A cysteine lies on a strand among lysines and acidic residues, at the site this nanobody is designed to cover. The target is a NIF system FeS cluster assembly NifU N-terminal domain-containing protein from Acidobacteriota.

Target sequence: MNIDPIYQEVILDHYKNPRNCKDIEGISEKGHNASCGDKVEVIAKIEGDKIEDLSVCTKGCAICTASGSIMSEKVKGMNVKEVEEFIEKVKKYLKGELPEDEFKDIFELQALSGVRKLPVRIKCALLPWITLENTLKQNK

Starting nanobody: QVQLVESGGGLVRTGGSLRLSCAASGSILSRKNVKWYRQAPGLQREWIATIGLSGRTYYASSVEGRFTGSRENEETVYLYLNNLEPEDTAVYYCEVTDPPRLESYWGQGTQVTVSS

Folding the sequences together gives this model.
């Protein structure tokens, strides 16, 4: 197991205390991982070109829940175009297509780095990000 | 147990208009986003509109400018379908999700048929 204990603590915190699961107004999409039964709903309140508020709710494993919680804190307030670019970078990172230290400035994303070595868990970590991507496609 | 009921569908000529209703008991609609979908025969269900908590509305590009959603009271949401075309023929559904529980509530649908 190459998960540093401090990263494991970050995952547990976000699993036990998920951020930003709430009822808000916005465009929304649901995501589902048939392999493990993980479910996600993303609601995005878009004002102009920015995500003014975001809800991410999950039912699933600790990795899916922590990934969604971390995502919700990192993208809230960002410009939609910047979020779309950020999602692509995170997807590549979780798939192992970027260096492990690519997110050295974002500690919570580094905490997810261990899934890069666990192919079964990559889908769990990706589901919230894919769901947000699909939600933002409605903003056209 | 929450039950949504769509109504207002029917047969209409091209260029015509209909008003669809989504109704639920217990004021669930007043506190949730209400989404409209449609499903034509042999196709996947397609999102077409969302009526937000404050009444702000969002539309798929295929219906924008022709369809208008509104909240009328705590138990009823409308979708006004204007300038209907044969490709609008479908069963129309409303949906409400309870985000913390990740539960979706759907109605049984109302048929809209647009003739040439």
């Amino acid at each position: 197991m190459n998960i540093d204990p401090i990263y494991q603590e970050v995952i547990l915190d976000h699993y036990k205390n998920p951020r930003n699961c709430k009822d808000i107004e916005g465009i929304s999409e649901k995501g589902h991982n048939a392999s493990c039964g993980d479910k996600v709903e993303v609601i995005a309140k878009i004002e102009g070109d920015k995500i003014e508020d975001l809800s991410v709710c999950t039912k699933g494993c600790a990795i899916c829940t922590a990934s969604g919680s971390i995502m919700s804190e990192k993208v809230k307030g960002m410009n939609v175009k910047e979020v779309e670019e950020f999602i692509e970078k995170v997807k590549k990172y979780l798939k192992g297509e970027l260096p492990e230290d690519e997110f050295k400035d974002i500690f919570e994303l580094q905490a997810l780095s261990g899934v890069r070595k666990l192919p079964v868990r990559i889908k769990c970590a990706l589901l919230p990000w894919i769901t947000l991507e699909n939600t933002l496609k409605q903003n056209k | 147990q929450v039950q949504l009921v769509e109504s207002g569908g029917g047969l209409v000529r091209t260029g015509g208009s209909l008003r669809l209703s989504c109704a639920a008991s217990g004021s669930i609609l007043s506190r949730k986003n209400v989404k409209w979908y449609r499903q034509a025969p042999g196709l996947q269900r397609e999102w077409i509109a969302t009526i937000g908590l404050s009444g702000r509305t969002y539309y798929a590009s295929s219906v924008e400018g022709r369809f208008t959603g509104s909240r009328e009271n705590e138990e009823t949401v409308y979708l006004y379908l204007n300038n209907l075309e044969p490709e609008d023929t479908a069963v129309y559904y409303c949906e409400v999700t309870d985000p913390p529980r990740l539960e979706s509530y759907w109605g049984q649908g109302t048929q809209v048929t647009v003739s040439s």

All structures and effects on binding here are computed predictions, not measurements. Numbering runs sequentially along each chain, without an antibody scheme. Substitutions are always in the binder, and each variant is compared with the current lead, initially the starting nanobody.

P99H replaces a CDR3 proline that rests against target I43. Does this variant bind more tightly than the current lead?

Prediction: No, about as tightly, so the lead stays. Histidine hydrogen-bonds to target D23 and E41 and touches C57, but losing the I43 contact may offset this.

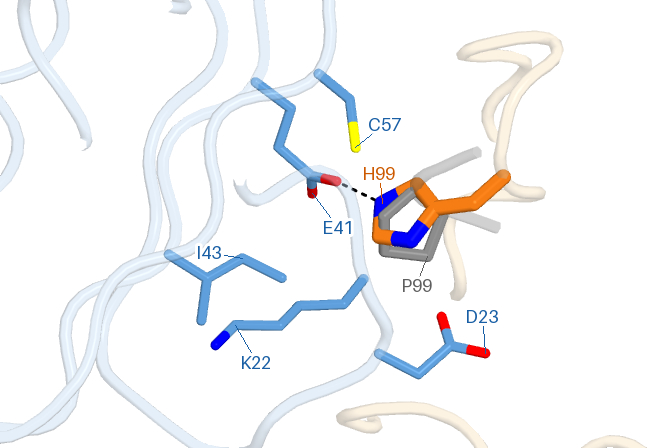
P99H near target D23, E41, I43 and C57, with the old side chain gray, the new one orange and target residues blue. Each close-up shows one of several predicted models, with close polar atoms joined by dashes; the text goes by what most predictions agree on, which may be fewer bonds.

K32Y removes a CDR1 lysine that forms a salt bridge with target D23. Would it tighten or loosen the grip?

Prediction: Loosen it greatly. No reliable pose emerges, perhaps because a bulky, neutral ring cannot replace the charge pairing.

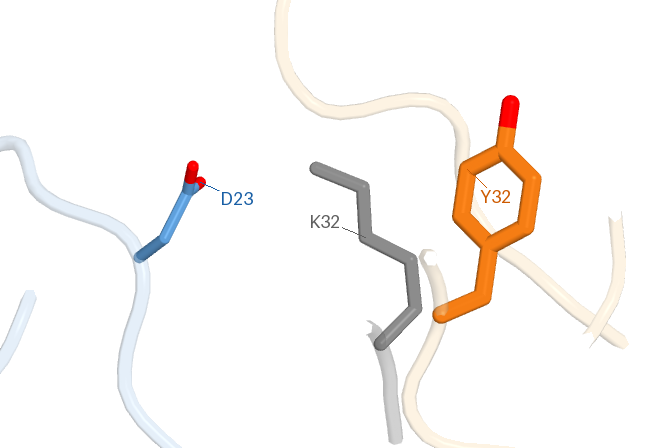
K32Y beside target D23.

P99H returns with L102F, which changes a CDR3 leucine lying across target K39, E41, C57, T58 and K59. Should this variant bind worse?

Prediction: No, better, and it becomes the current lead. F102 keeps the leucine's partners and adds target V40, while H99 touches C21 and C57 and hydrogen-bonds to E41. Since P99H alone changes little, the broader ring probably helps, possibly in concert with histidine.

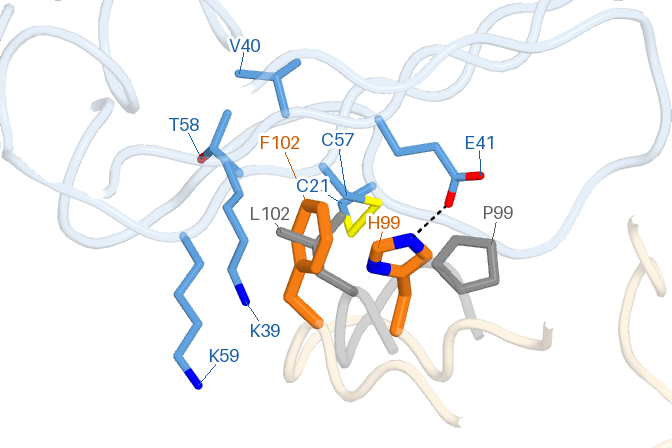
L102F and P99H among target C21, K39, V40, E41, C57, T58 and K59.

T97R replaces a CDR3 threonine now hydrogen-bonded to target K30. Is the variant better, worse or the same?

Prediction: Much worse, with no dependable pose. A long, positive side chain may crowd the interface and repel the lysine.

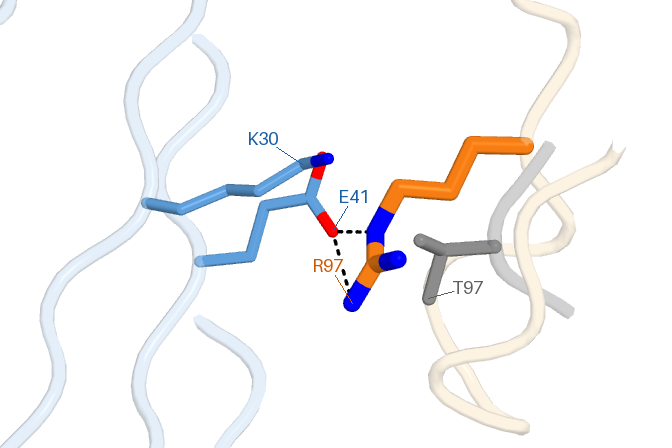
T97R near target K30 and E41.

T50S trims a CDR2 residue grazing target G26 and S28, while F102Q removes the ring from the patch around C57. Would this pair mature affinity?

Prediction: No, it erodes affinity sharply. S50 only brushes target G26, and Q102 leaves the patch to touch C21. Lost packing is a likely cause, though the substitutions are not separated.

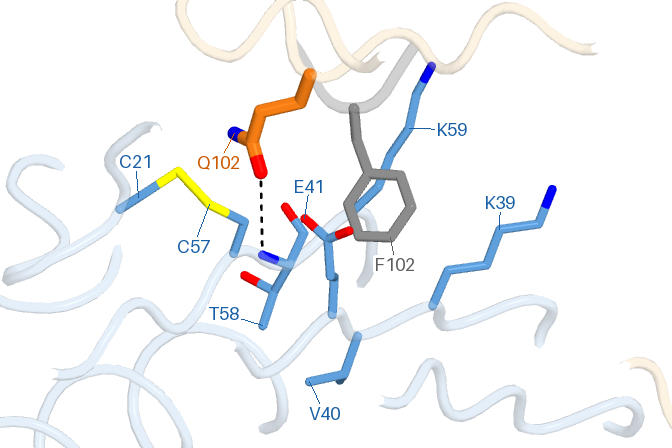
F102Q with target C21, K39, V40, E41, C57, T58 and K59.

R31K alters a CDR1 residue at the fringe of target D23, and F102V shrinks the ring over the C57 patch. Does the pair strengthen or weaken binding?

Prediction: It weakens it. K31 remains peripheral, while V102 no longer reaches target E41 or K59, suggesting that valine is too short.

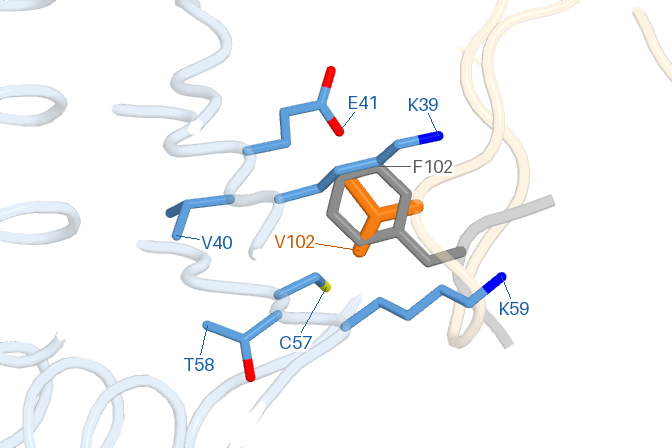
F102V against target K39, V40, E41, C57, T58 and K59.

Y58L replaces a CDR2 tyrosine lying on target G26 and I27, and S104G removes a CDR3 hydroxyl bonded to target K30. Does this variant bind more tightly?

Prediction: No, far less tightly. It finds no convincing pose, possibly because both CDRs give up a foothold at once.

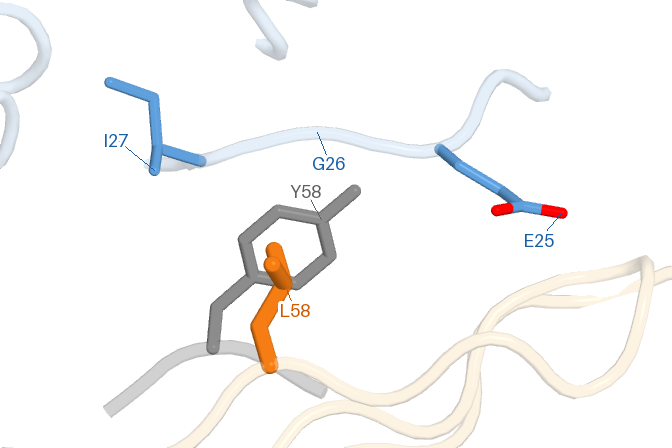
Y58L near target E25, G26 and I27.

Now Y58L comes alone, changing only the ring on target G26 and I27. Would it tighten or loosen the grip?

Prediction: Loosen it, though less than with S104G. Leucine keeps target I27 but loses G26, and binder R56 loses its salt bridge to target E47. A flat ring probably fits better over glycine's exposed backbone.

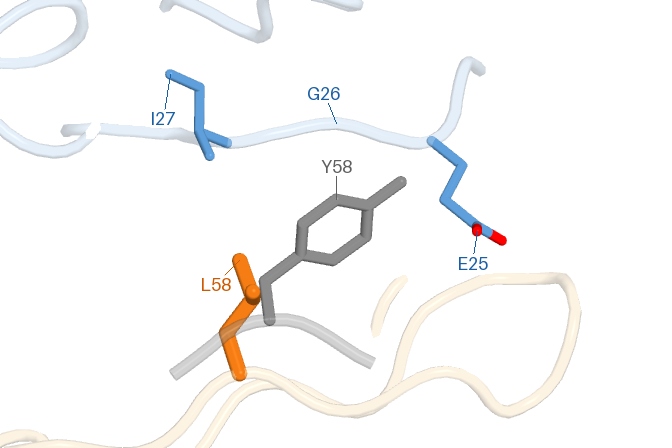
Y58L beside target E25, G26 and I27.

S54R replaces a CDR2 serine hydrogen-bonded to target E25, and Y58K puts lysine in place of the ring on G26 and I27. Should this variant bind worse?

Prediction: Yes, much worse, with no trustworthy pose. Added positive charge near a glutamate apparently cannot make up for the original fit, though either substitution could be responsible.

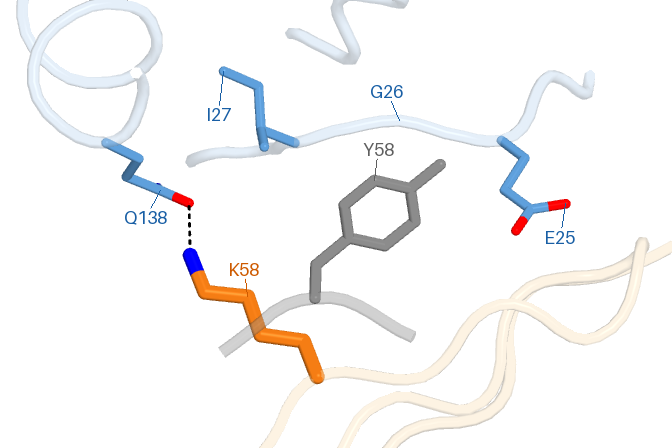
Y58K with target E25, G26, I27 and Q138.

L53R changes a CDR2 leucine that touches target I24 and bonds to E25 through its backbone. Alongside it, H99P removes the histidine contacting target C21, E41 and C57. Better, worse or the same?

Prediction: About the same, and neither is kept. R53 hydrogen-bonds to the backbone of target D23, while P99 rests on D23, E41 and I43 without histidine's hydrogen bond. A gain and a loss may be cancelling.

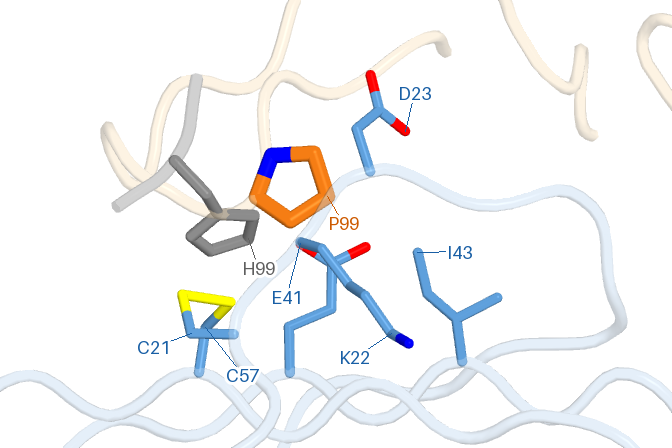
H99P among target C21, K22, D23, E41, I43 and C57.

N33Y replaces a CDR1 asparagine bonded to the backbone of target I24, and F102Y adds a hydroxyl to the ring on the C57 patch. Would these mature affinity?

Prediction: No, they erode it. The nanobody docks differently, with Y33 against target I6, E9, V10 and D13, and Y102 against K16 and N17. One or both tyrosines may fit the original site poorly.

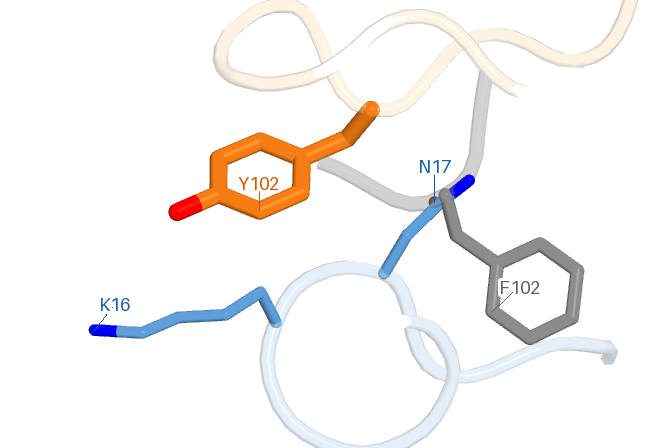
F102Y near target K16 and N17, with the lead superposed on the variant's pose.

L53R now comes alone, replacing the leucine beside target I24 and E25 while H99 stays. Does it strengthen or weaken binding?

Prediction: It strengthens it greatly, giving a new lead. R53 forms a salt bridge with target D23 and hydrogen-bonds to its backbone, while binder K32 gives up its own bridge. Framework residues Y37 and W47 also settle onto target K30 and S28. Arginine's reach and charge seem to suit this acidic loop, and the contrast with the H99P pairing suggests histidine matters here too.

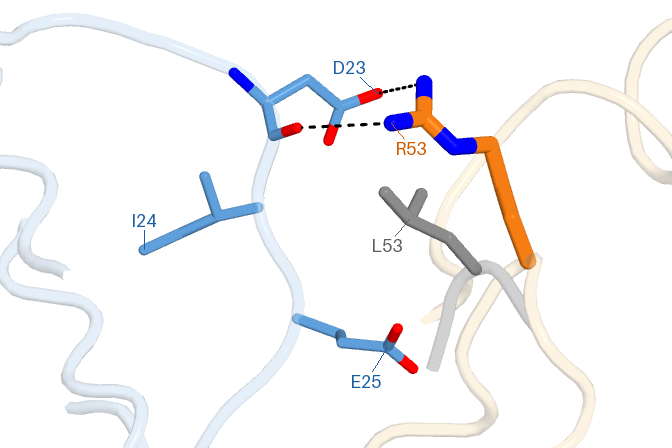
L53R beside target D23, I24 and E25.

G52S adds a side chain to a CDR2 glycine that just skims target E25. Does this variant bind more tightly?

Prediction: No, less tightly. Serine touches target E25 and hydrogen-bonds to it, so the contacts do not explain the loss. The loop may need glycine's small size or backbone freedom.

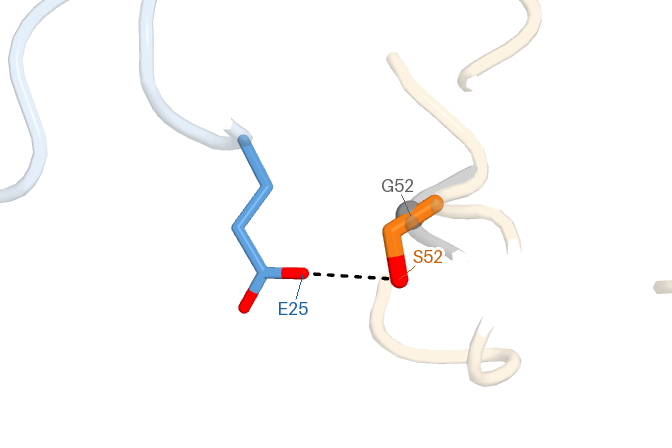
G52S next to target E25.

Y58L replaces the ring now lying on target E25 and G26, while E95D shortens a CDR3 glutamate paired with target K30. Would they tighten or loosen the grip?

Prediction: Loosen it greatly. D95 keeps its salt bridge, but L58 touches only G26, and binder R53 and R56 lose their bridges to target D23 and E47. This fits the earlier cost of Y58L, though E95D may contribute.

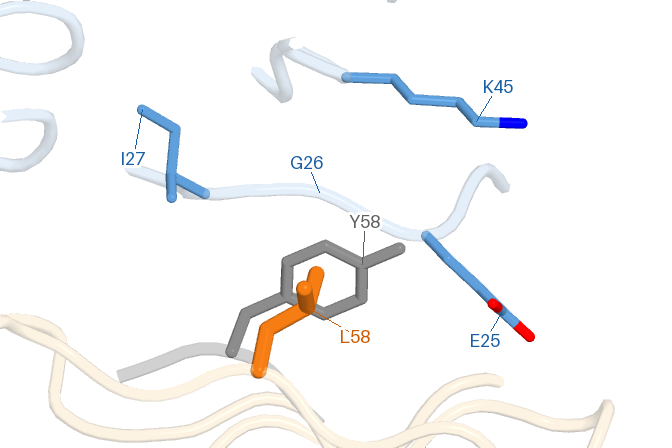
Y58L with target E25, G26, I27 and K45.

F102V, this time alone, shrinks the ring spanning target K39, V40, E41 and C57 through K59. Should the variant bind worse?

Prediction: Yes, much worse. Valine again misses target E41 and K59, and the new framework contacts with K30 and S28 disappear. The ring probably helps seat the whole nanobody.

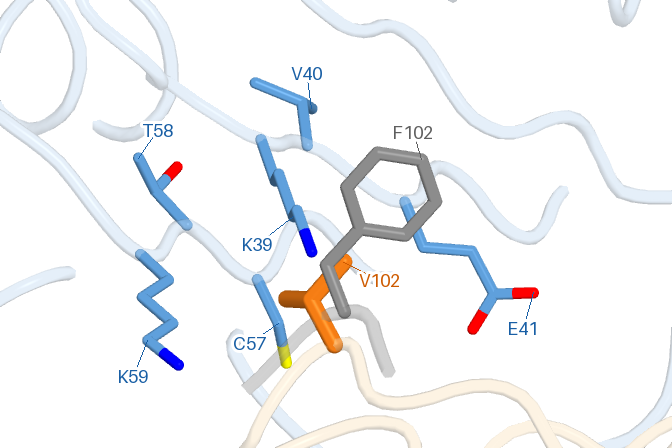
F102V near target K39, V40, E41, C57, T58 and K59, with the lead superposed on the variant's pose.

G52K puts lysine at the glycine beside target E25, and E95W replaces the glutamate that pairs with target K30 and lies near E41. Better, worse or the same?

Prediction: Far worse, with no credible pose. Crowding at either position or the missing salt bridge could be the reason.

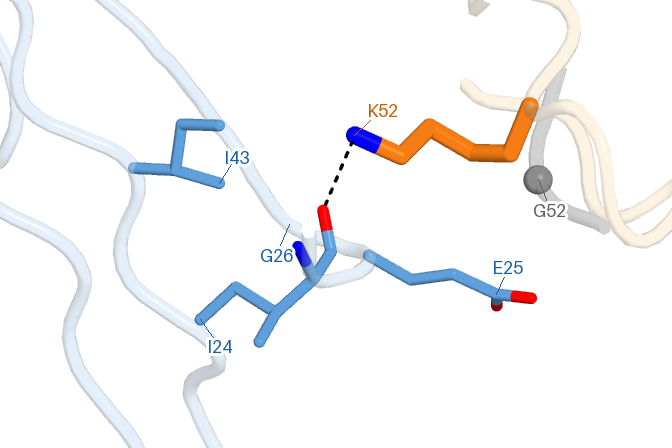
G52K near target I24, E25, G26 and I43.

P100T and R101E change CDR3 residues that only brush target C21 and K59, respectively. Would they mature affinity?

Prediction: No, they erode it severely. Neither new residue holds a lasting contact, and binder N33 and K35 lose their bonds to target D23, I24 and E41. The original pair may matter for shaping the loop.

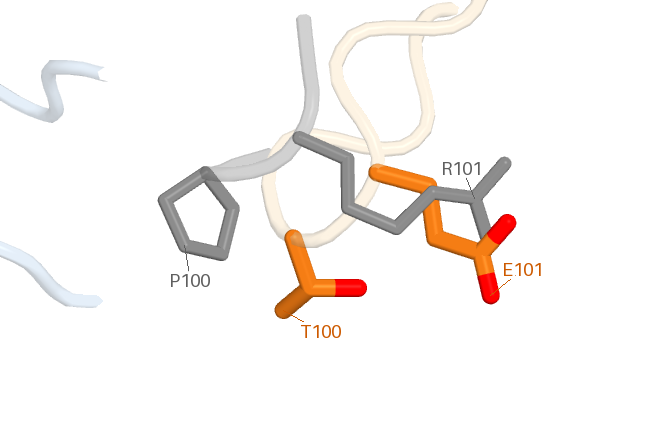
R101E and P100T, with the lead superposed on the variant's pose and no target residue close enough to draw.

G52E places an acid at the glycine next to target E25, and S104G removes the hydroxyl bonded to target K30. Do they strengthen or weaken binding?

Prediction: They weaken it greatly, leaving no reliable pose. Crowding, charge repulsion and the lost hydrogen bond are all plausible causes.

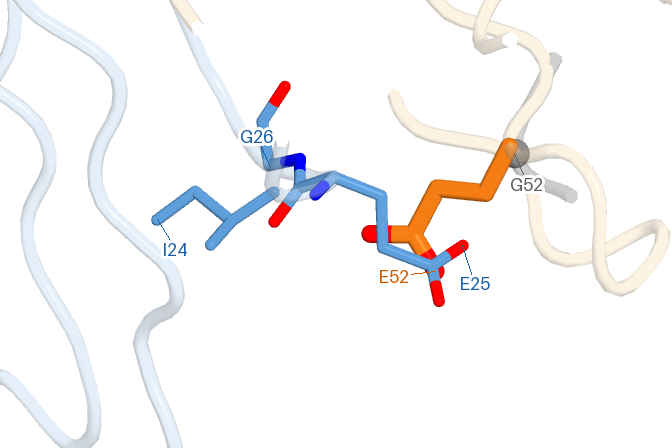
G52E near target I24, E25 and G26, with the variant superposed on the lead's pose.

The best design overall carries L53R, P99H and L102F. It has a confidently modelled interface and is predicted to bind far better than the starting nanobody.

Final sequence: QVQLVESGGGLVRTGGSLRLSCAASGSILSRKNVKWYRQAPGLQREWIATIGRSGRTYYASSVEGRFTGSRENEETVYLYLNNLEPEDTAVYYCEVTDHPRFESYWGQGTQVTVSS

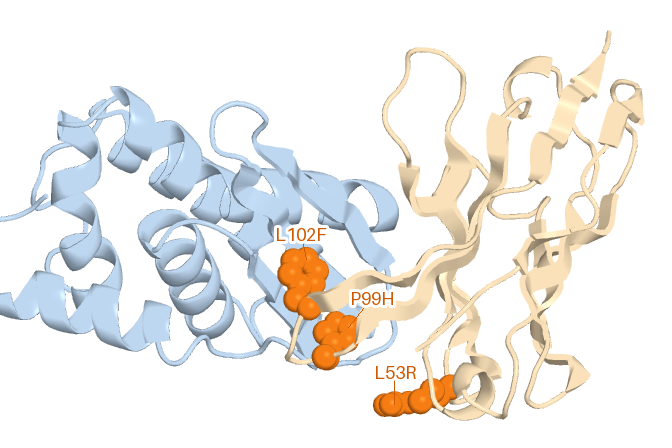
The final complex, with the target pale blue, the binder pale orange and the side chains changed from the start as orange spheres.

For this target, the predictions favor two main anchors: phenylalanine at binder position 102, covering the strands around target C57, and arginine at 53, engaging target D23. Histidine at 99 appears to support them by bonding to target E41, and tyrosine at 58 is preferred over target G26. They also favor retaining the binder's polar network: N33 and S54 along the acidic loop, K35 and R56 opposite target E41 and E47, and E95 and S104 at target K30, although these were not tested individually.

The predictions argue against small or polar replacements at binder position 102, leucine at 58, tyrosine at 32 and arginine at 97. They favor leaving G52 and the P100–R101 pair as they are, even though these residues hardly meet the target.